An arginine in a helix is the most distinctive residue of this site: its positive charge attracts acids and repels bases, in a patch otherwise rich in aromatic and aliphatic side chains. It belongs to the target, alpha-ribazole phosphatase from Burkholderiaceae. The binder is a minibinder of 63 residues. The structures and the changes in binding described here come from computation; nobody has measured them.

Target sequence: MDLILIRHPEVAVDAGICYGQSDVPLRRDVRDLASMLSARMEELNAPVCIDGWHTSPLQRCASIAHALGANAHIDARLAEMHFGAWEGCAWDTIDRALIDAWAADIEHARPHGGESFAQFARRVIAWFEAACVDQQAVHVIAHAGVMRVLASHLLGIARENALQWPLDFGAIAWFRRVRGQWLLVRWNA
Starting binder: MTDKEYIKEQMKKVIELKENADDSELELIDKFKEKGSVDNFTDEEIELMKKIVKRFSVITAFG

The arginine is the target's Arg96. In the starting design, the binder's Asp22 and Glu25 form salt bridges with it, while Arg55 lies beside it and pairs with the target's Asp100. At the binder's other end, Phe62 fills a mostly nonpolar pocket made by the target's Met81, Phe83, Trp102, Phe117 and Leu163, with Glu80 and Gly145 alongside. Each mutant below is compared with the template, the best design so far. Substitutions are always in the binder, and the residues they touch are the target's unless stated otherwise.

## Trial 1

The mutant is E19Y/S24E/S57I. In the template, loop residue Glu19 only grazes Asp92, Ser24 has no steady contact, and Ser57, in helix 3, barely reaches Leu163. What happens to predicted affinity?

Result: Predicted affinity is higher, and the mutant becomes the template. Tyr19's side chain hydrogen-bonds to the backbone of Gly16, and Ile57 packs on Leu163 and Gln164. Glu24 still touches nothing steadily. The binder's Asn20 also gains contacts with Asp92, Ile94 and Arg96. A likely reason is that Ile57 offers a nonpolar surface to Leu163 where serine had little to give, but the three substitutions are not separated.

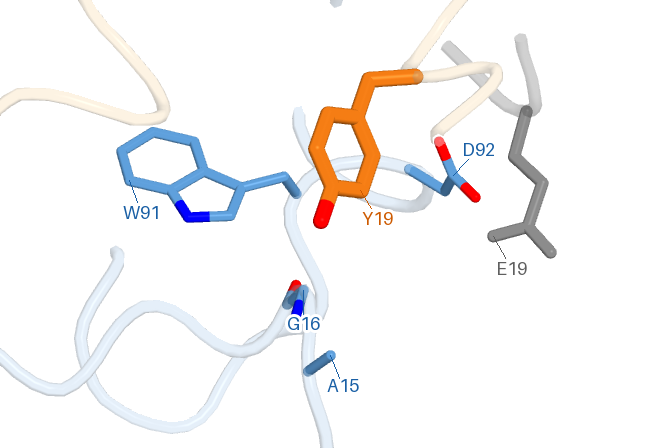
Close-up of E19Y, the old binder laid onto the new pose, old side chain gray, new one orange, and target residues Ala15, Gly16, Trp91 and Asp92 blue. Here and below, any dashes link polar atoms that lie close in one sampled model; the discussion ignores those that don't recur across predictions.

## Trial 2

The mutant is Q10N/D22S. Gln10, in helix 1, has no steady contact, while Asp22, in a loop, holds a salt bridge with Arg96. Does trading that charge for a small polar group help or hurt?

Result: The pair is predicted to be advantageous, and it is carried forward. Asn10 hydrogen-bonds to Gln164, although the binder's Tyr6 loses its own bond there. Ser22 barely meets Arg96, but Asn20's side chain now hydrogen-bonds to that arginine. Perhaps Asn20, together with the acid at Glu25, makes up for the missing charge.

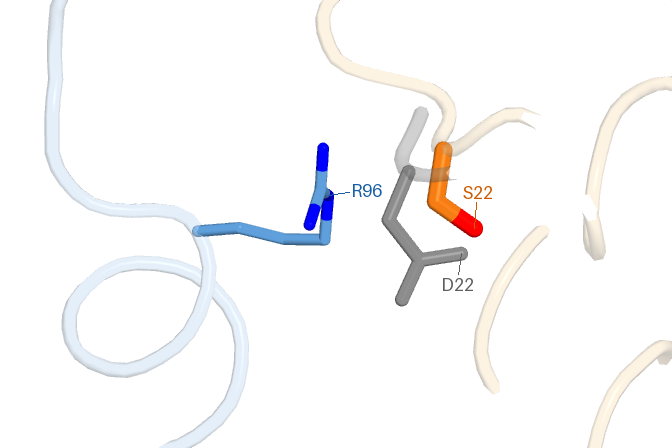
Close-up of D22S, with the target's Arg96 drawn.

## Trial 3

The mutant is N20A/F62P. Asn20's side chain hydrogen-bonds to Arg96 and to the backbone of Trp91 and Ile94, while its own backbone bonds to Asp92 and Arg96. Phe62 fills the nonpolar pocket. How much do these two side chains matter?

Result: The mutant is predicted to bind much more weakly, so the template stays. Ala20 keeps only its packing on Asp92, and Pro62 touches Phe83 alone. Neither replacement can do the old one's job, it seems: alanine has no amide to hydrogen-bond, and proline is smaller than phenylalanine and lacks its ring. The shares of the loss are unknown.

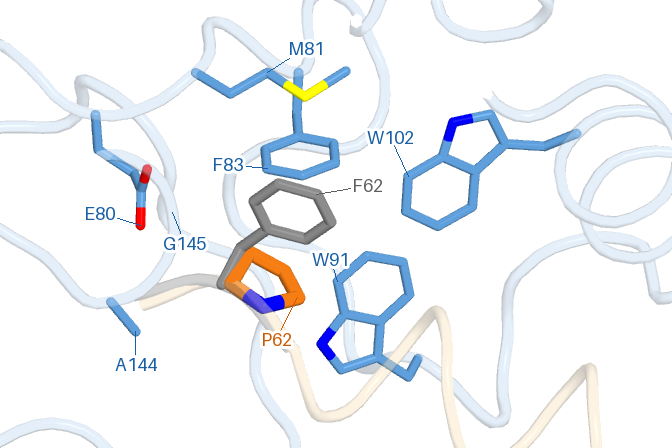
Close-up of F62P, with the target's Glu80, Met81, Phe83, Trp91, Trp102, Ala144 and Gly145 drawn.

## Trial 4

The mutant is Y6V/Y19R/A21E/R55H. Tyr6 grazes Gln164, and Ala21 grazes Arg96. Tyr19 bonds to the backbone of Gly16, and Arg55, in helix 3, packs on Arg96 and Ile99 while pairing with Asp100. Is the combination an improvement?

Result: It is predicted to be damaging, and the template is kept. His55 still packs on Arg96 and Ile99 but loses the salt bridge, and Arg19 merely brushes Asp92. Val6 and Glu21 change little by contact, while Asn20 drops two hydrogen bonds. Histidine is a weaker base than arginine, which may explain the lost pairing with Asp100.

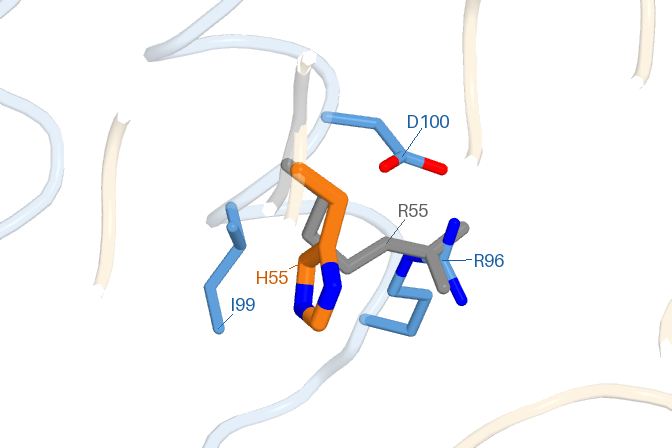
Close-up of R55H, with the target's Arg96, Ile99 and Asp100 drawn.

## Trial 5

The mutant is N20W/K54L/V58L/F62M. Asn20 has its hydrogen bonds, Lys54's side chain bonds to the backbone of Ala103, Val58 packs on Trp102, Ala103 and Ile106, and Phe62 sits in its pocket. Can bulkier or more flexible nonpolar groups take over?

Result: Predicted affinity is lower, and the template is unchanged. Trp20 gains packing on Trp91 but loses most of the hydrogen bonds. Leu54 still packs on Ala103 without the bond, Leu58 keeps all of valine's contacts, and Met62 no longer reaches Met81, Trp102 or Leu163. The likeliest cost is polar: tryptophan and leucine cannot replace the bonds that asparagine and lysine made.

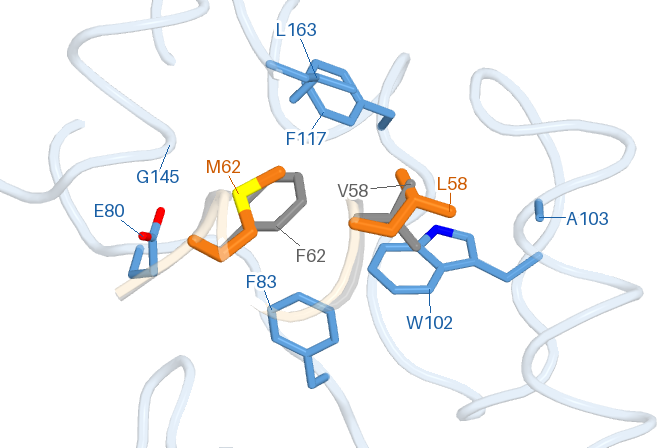
Close-up of F62M and V58L, with the target's Glu80, Phe83, Trp102, Ala103, Phe117, Gly145 and Leu163 drawn.

## Trial 6

The mutant is K54L/I59W. Lys54 bonds to the backbone of Ala103, and Ile59, also in helix 3, packs on Trp91. Does a larger aromatic residue beside Trp91 pay off?

Result: The mutant is predicted to bind more weakly, and the template remains. Trp59 touches both Trp91 and Asp92, and its backbone bonds to Trp91. Against that, Leu54 loses the bond to Ala103, and Asn20 loses its side-chain bond to Arg96. The extra aromatic contact apparently does not cover the lost polar ones.

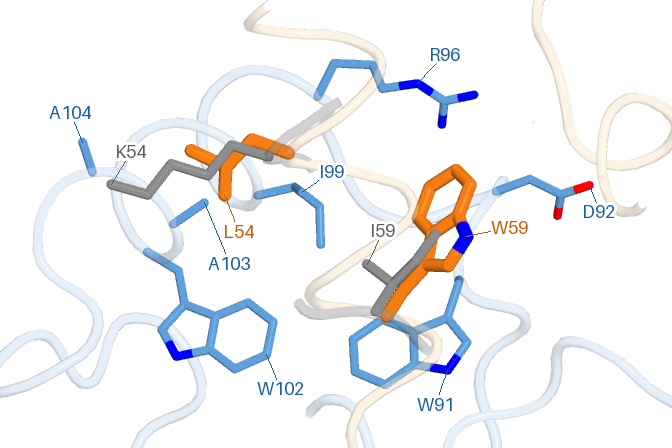
Close-up of I59W and K54L, with the target's Trp91, Asp92, Arg96, Ile99, Trp102, Ala103 and Ala104 drawn.

## Trial 7

The mutant is K13M/F62E. Lys13, in helix 1, lightly meets Gln164 and Pro166, and Phe62 fills its pocket. How does an acid fare in the phenylalanine's place?

Result: The pair is predicted to be severely damaging, and the template holds. Met13 has no steady contact. Glu62 touches only Phe83 and Trp91, close to Glu80. Nearby, the binder's Ala61 loses its contacts with Arg148, and Gly63 loses its bond to Glu80. A negative charge suits neither a nonpolar pocket nor an acidic neighbor, which probably accounts for much of this.

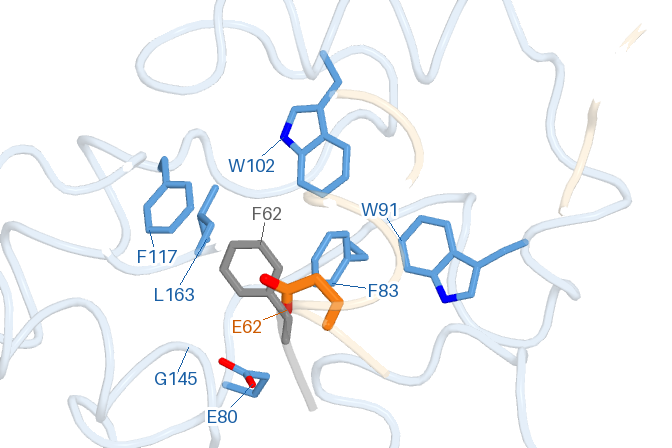
Close-up of F62E, with the target's Glu80, Phe83, Trp91, Trp102, Phe117, Gly145 and Leu163 drawn.

## Trial 8

The mutant is N20S/S22P/K54I/A61I. Asn20 and Lys54 have their hydrogen bonds, and Ser22 grazes Arg96. Ala61, near the end of helix 3, packs on Arg148 and Leu163, with its backbone bonded to Arg148. Will the interface accept all four?

Result: Predicted affinity is much lower, and the template stands. The model finds no placement it trusts, so there are no new contacts to interpret, and the four substitutions cannot be told apart.

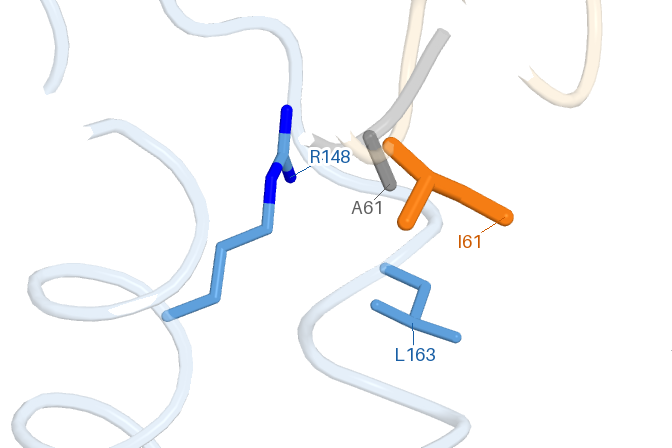
Close-up of A61I, with the target's Arg148 and Leu163 drawn.

## Trial 9

The mutant is A21L, a single substitution. Ala21 lies in the loop between Asn20 and Ser22 and only grazes Arg96. Does a larger nonpolar side chain matter here?

Result: This one is predicted to be advantageous, and Leu21 joins the template. Since it stands alone, the predicted gain belongs to it. Yet Leu21 grazes Arg96 just as alanine did, so the contacts do not explain the result.

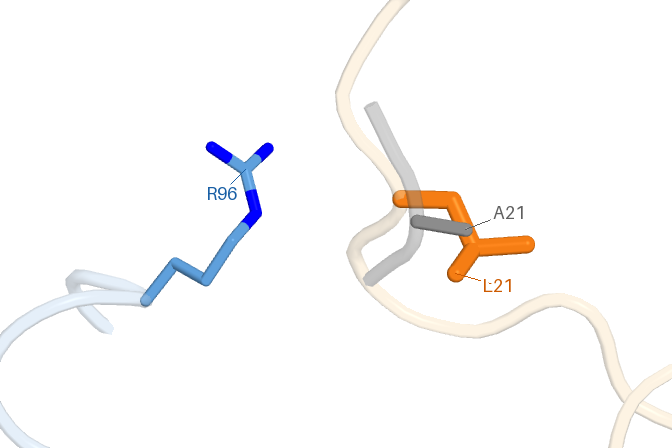
Close-up of A21L, with the target's Arg96 drawn.

## Trial 10

The mutant is L21W/I57L/V58K/F62Y. Leu21 grazes Arg96, Ile57 packs on Leu163 and Gln164, Val58 packs on Trp102, Ala103 and Ile106, and Phe62 is in its pocket. Are these replacements similar enough?

Result: The mutant is predicted to bind far more weakly, and the template is retained. Trp21 still only grazes Arg96, and Leu57 keeps Gln164 but not Leu163. Lys58 has only faint contacts, while Tyr62 loses Phe117, Gly145 and Leu163. The binder's Tyr19 also leaves Gly16. A charged lysine is probably a poor fit among nonpolar neighbors, though the other changes may contribute.

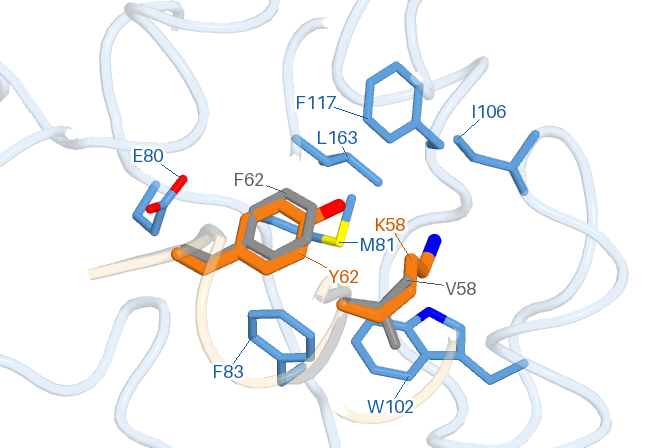
Close-up of F62Y and V58K, with the target's Glu80, Met81, Phe83, Trp102, Ile106, Phe117 and Leu163 drawn.

## Trial 11

The mutant is Y6F/E47K/F56W/G63S. Tyr6 grazes Gln164, and neither Glu47 nor Phe56 has a steady contact. Gly63, the last residue, uses its backbone to bond with Arg7, Glu80 and Ala144. What does the set do?

Result: Predicted affinity is higher, and all four substitutions enter the template. Ser63 keeps the backbone bonds, adds a side-chain bond to Arg7 and packs on the target's Tyr19. The binder's own Tyr19 now bonds to the backbone of Ala15 instead of Gly16, Ile59 reaches Ile99, and Ala61's backbone bonds to that of Gly145. The serine hydroxyl plausibly helps, but the other three could matter too.

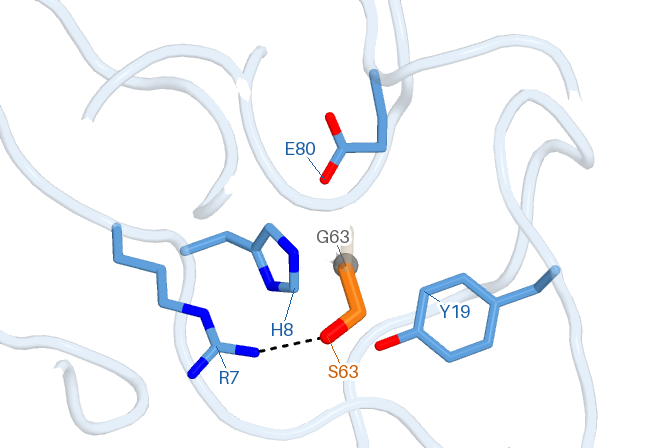
Close-up of G63S, with the target's Arg7, His8, Tyr19 and Glu80 drawn.

## Trial 12

The mutant is L21A/S63G. Leu21 grazes Arg96, while Ser63 has its backbone bonds, its side-chain bond to Arg7 and its packing on the target's Tyr19. What happens when both are trimmed?

Result: The mutant is predicted to bind more weakly, and the template is unaltered. Ala21 contacts Arg96 as faintly as before. Gly63 keeps the backbone bonds but loses the rest, and Ala61's backbone bond to Gly145 goes as well. Glycine has no side chain to bond to Arg7, which may be part of the cost; removing Leu21 may be another.

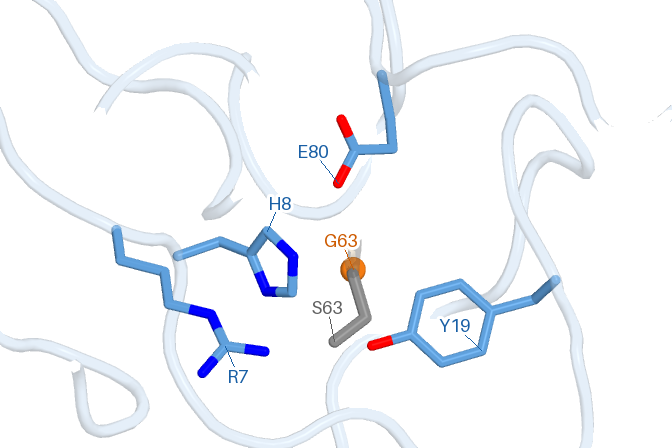
Close-up of S63G, with the target's Arg7, His8, Tyr19 and Glu80 drawn.

## Trial 13

The mutant is F6W/R55E/I57L/I59Y. Phe6 grazes Gln164, Arg55 pairs with Asp100, Ile57 packs on Leu163 and Gln164, and Ile59 packs on Trp91 and Ile99. Can helix 3 take this reworking?

Result: It is predicted to be severely damaging, and the template persists. No reliable placement emerges, so the new contacts are unknown. One plausible contributor is R55E, which puts a negative charge where arginine had paired with the acidic Asp100.

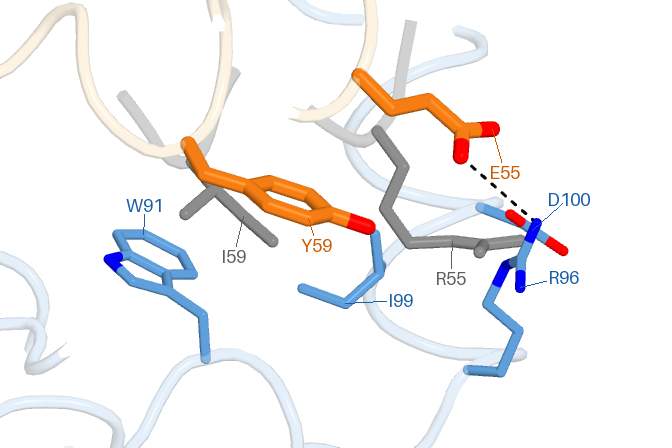
Close-up of R55E and I59Y, with the target's Trp91, Arg96, Ile99 and Asp100 drawn.

## Trial 14

The mutant is Y19F/L21I/A61V/S63Y. Tyr19 bonds to the backbone of Ala15 and packs on Trp91, and Leu21 grazes Arg96. Ala61 packs on Leu163 and makes backbone bonds to Gly145 and Arg148, while Ser63 has its network around Arg7. Are these modest changes tolerated?

Result: No; predicted affinity is much lower, and the template stays put. Phe19 barely meets Asp92, and Ile21 is no closer to Arg96 than leucine was. Val61 packs on Arg148 and Leu163 without the backbone bonds. Tyr63 keeps one bond to Arg7 and moves onto Gly16 and Trp91, and Asn20 loses several bonds. Phenylalanine lacks the hydroxyl that tyrosine used at Ala15, a likely part of the loss.

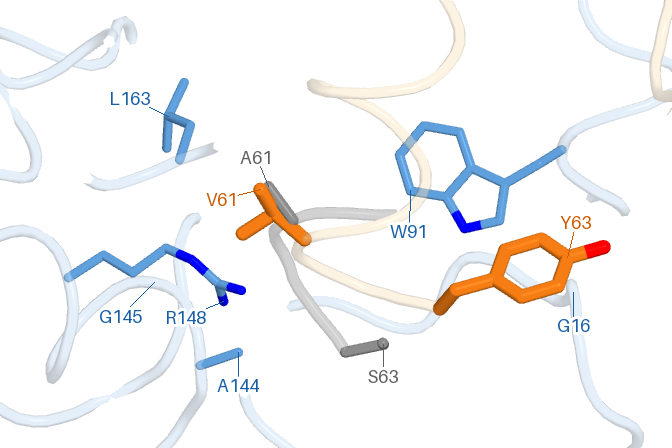
Close-up of S63Y and A61V, the old binder laid onto the new pose, with the target's Gly16, Trp91, Ala144, Gly145, Arg148 and Leu163 drawn.

## Trial 15

The mutant is S22I/E25Y/S63Y. Ser22 grazes Arg96, Glu25, in helix 2, forms a salt bridge with it, and Ser63 bonds to Arg7, Glu80 and Ala144. What follows?

Result: The mutant is predicted to bind far more weakly, and the template survives. The whole binder shifts on the target. Ile22 packs on Asp92, Tyr25 has no steady contact, and Tyr63 again trades most of its bonds for Gly16 and Trp91. The binder's Glu24 picks up a salt bridge with Arg96, evidently not enough to compensate. Tyrosine's bulk at position 63 may drive the shift, but this is not isolated.

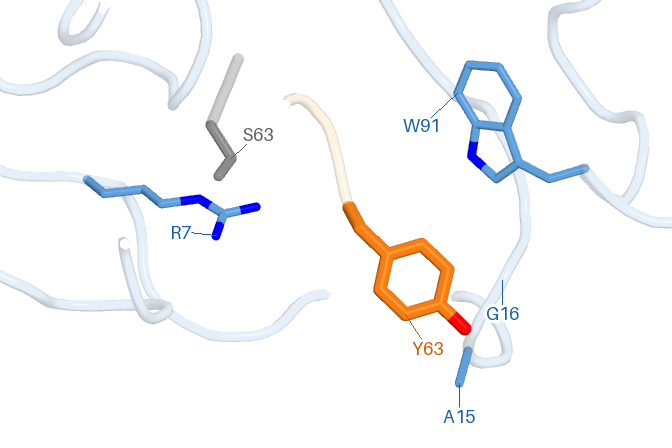
Close-up of S63Y, the old binder laid onto the new pose, with the target's Arg7, Ala15, Gly16 and Trp91 drawn.

## Trial 16

The mutant is Y19R/A61V. Tyr19 bonds to the backbone of Ala15 and packs on Trp91; Ala61 packs on Leu163 and bonds through its backbone to Gly145 and Arg148. Can a positive charge near Asp92 pay for the change?

Result: The pair is predicted to be severely damaging, and the template is final. Arg19 does pack on Asp92, but the contacts with Ala15 and Trp91 disappear. Val61 touches Arg148 and Leu163 without its backbone bonds, and Asn20 loses two bonds. Attraction to Asp92 seems not to repay what tyrosine gave.

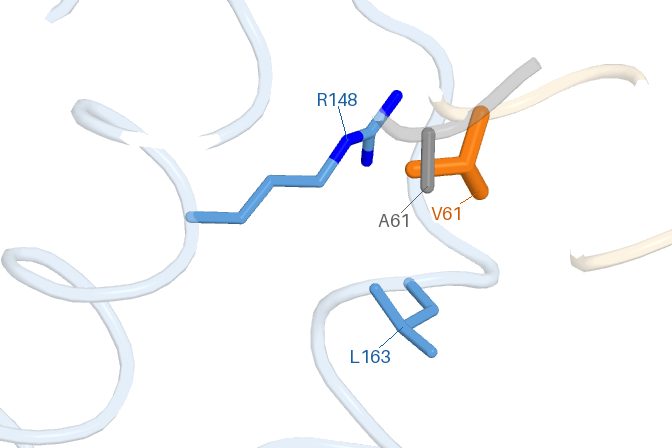
Close-up of A61V, with the target's Arg148 and Leu163 drawn.

## What this target wants

The best design is the template from trial 11, with predicted affinity far higher than the starting design's.

Final binder: MTDKEFIKENMKKVIELKYNLSDEELELIDKFKEKGSVDNFTDEEIKLMKKIVKRWIVITAFS

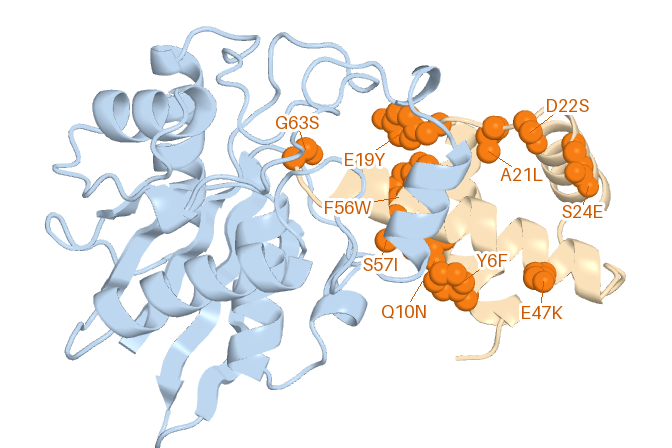
The whole final complex, target pale blue and binder pale orange, with the side chains that differ from the start shown as orange spheres.

The predictions favor phenylalanine at position 62, in the nonpolar pocket: proline, methionine, glutamate and tyrosine all appear in losing mutants, though always with other substitutions. They favor asparagine at 20, whose side chain and backbone both hydrogen-bond around Arg96, and tyrosine at 19, where arginine and phenylalanine fare badly in company. Around the charges, they favor an acid at 25 facing Arg96 and arginine at 55 pairing with Asp100.

Along helix 3, lysine at 54 and compact nonpolar residues at 57, 58 and 59 look best, and alanine at 61 seems preferable to valine or isoleucine. At 63, small serine appears better than glycine or bulky tyrosine. Leucine at 21 is the one gain tested alone, and it remains unexplained.

What to avoid, on these predictions, is charge in the nonpolar pocket, bulk at the binder's last residues, and new contacts bought with the loss of existing hydrogen bonds. Most of these lessons rest on combined substitutions, so single changes would be the fairest next test.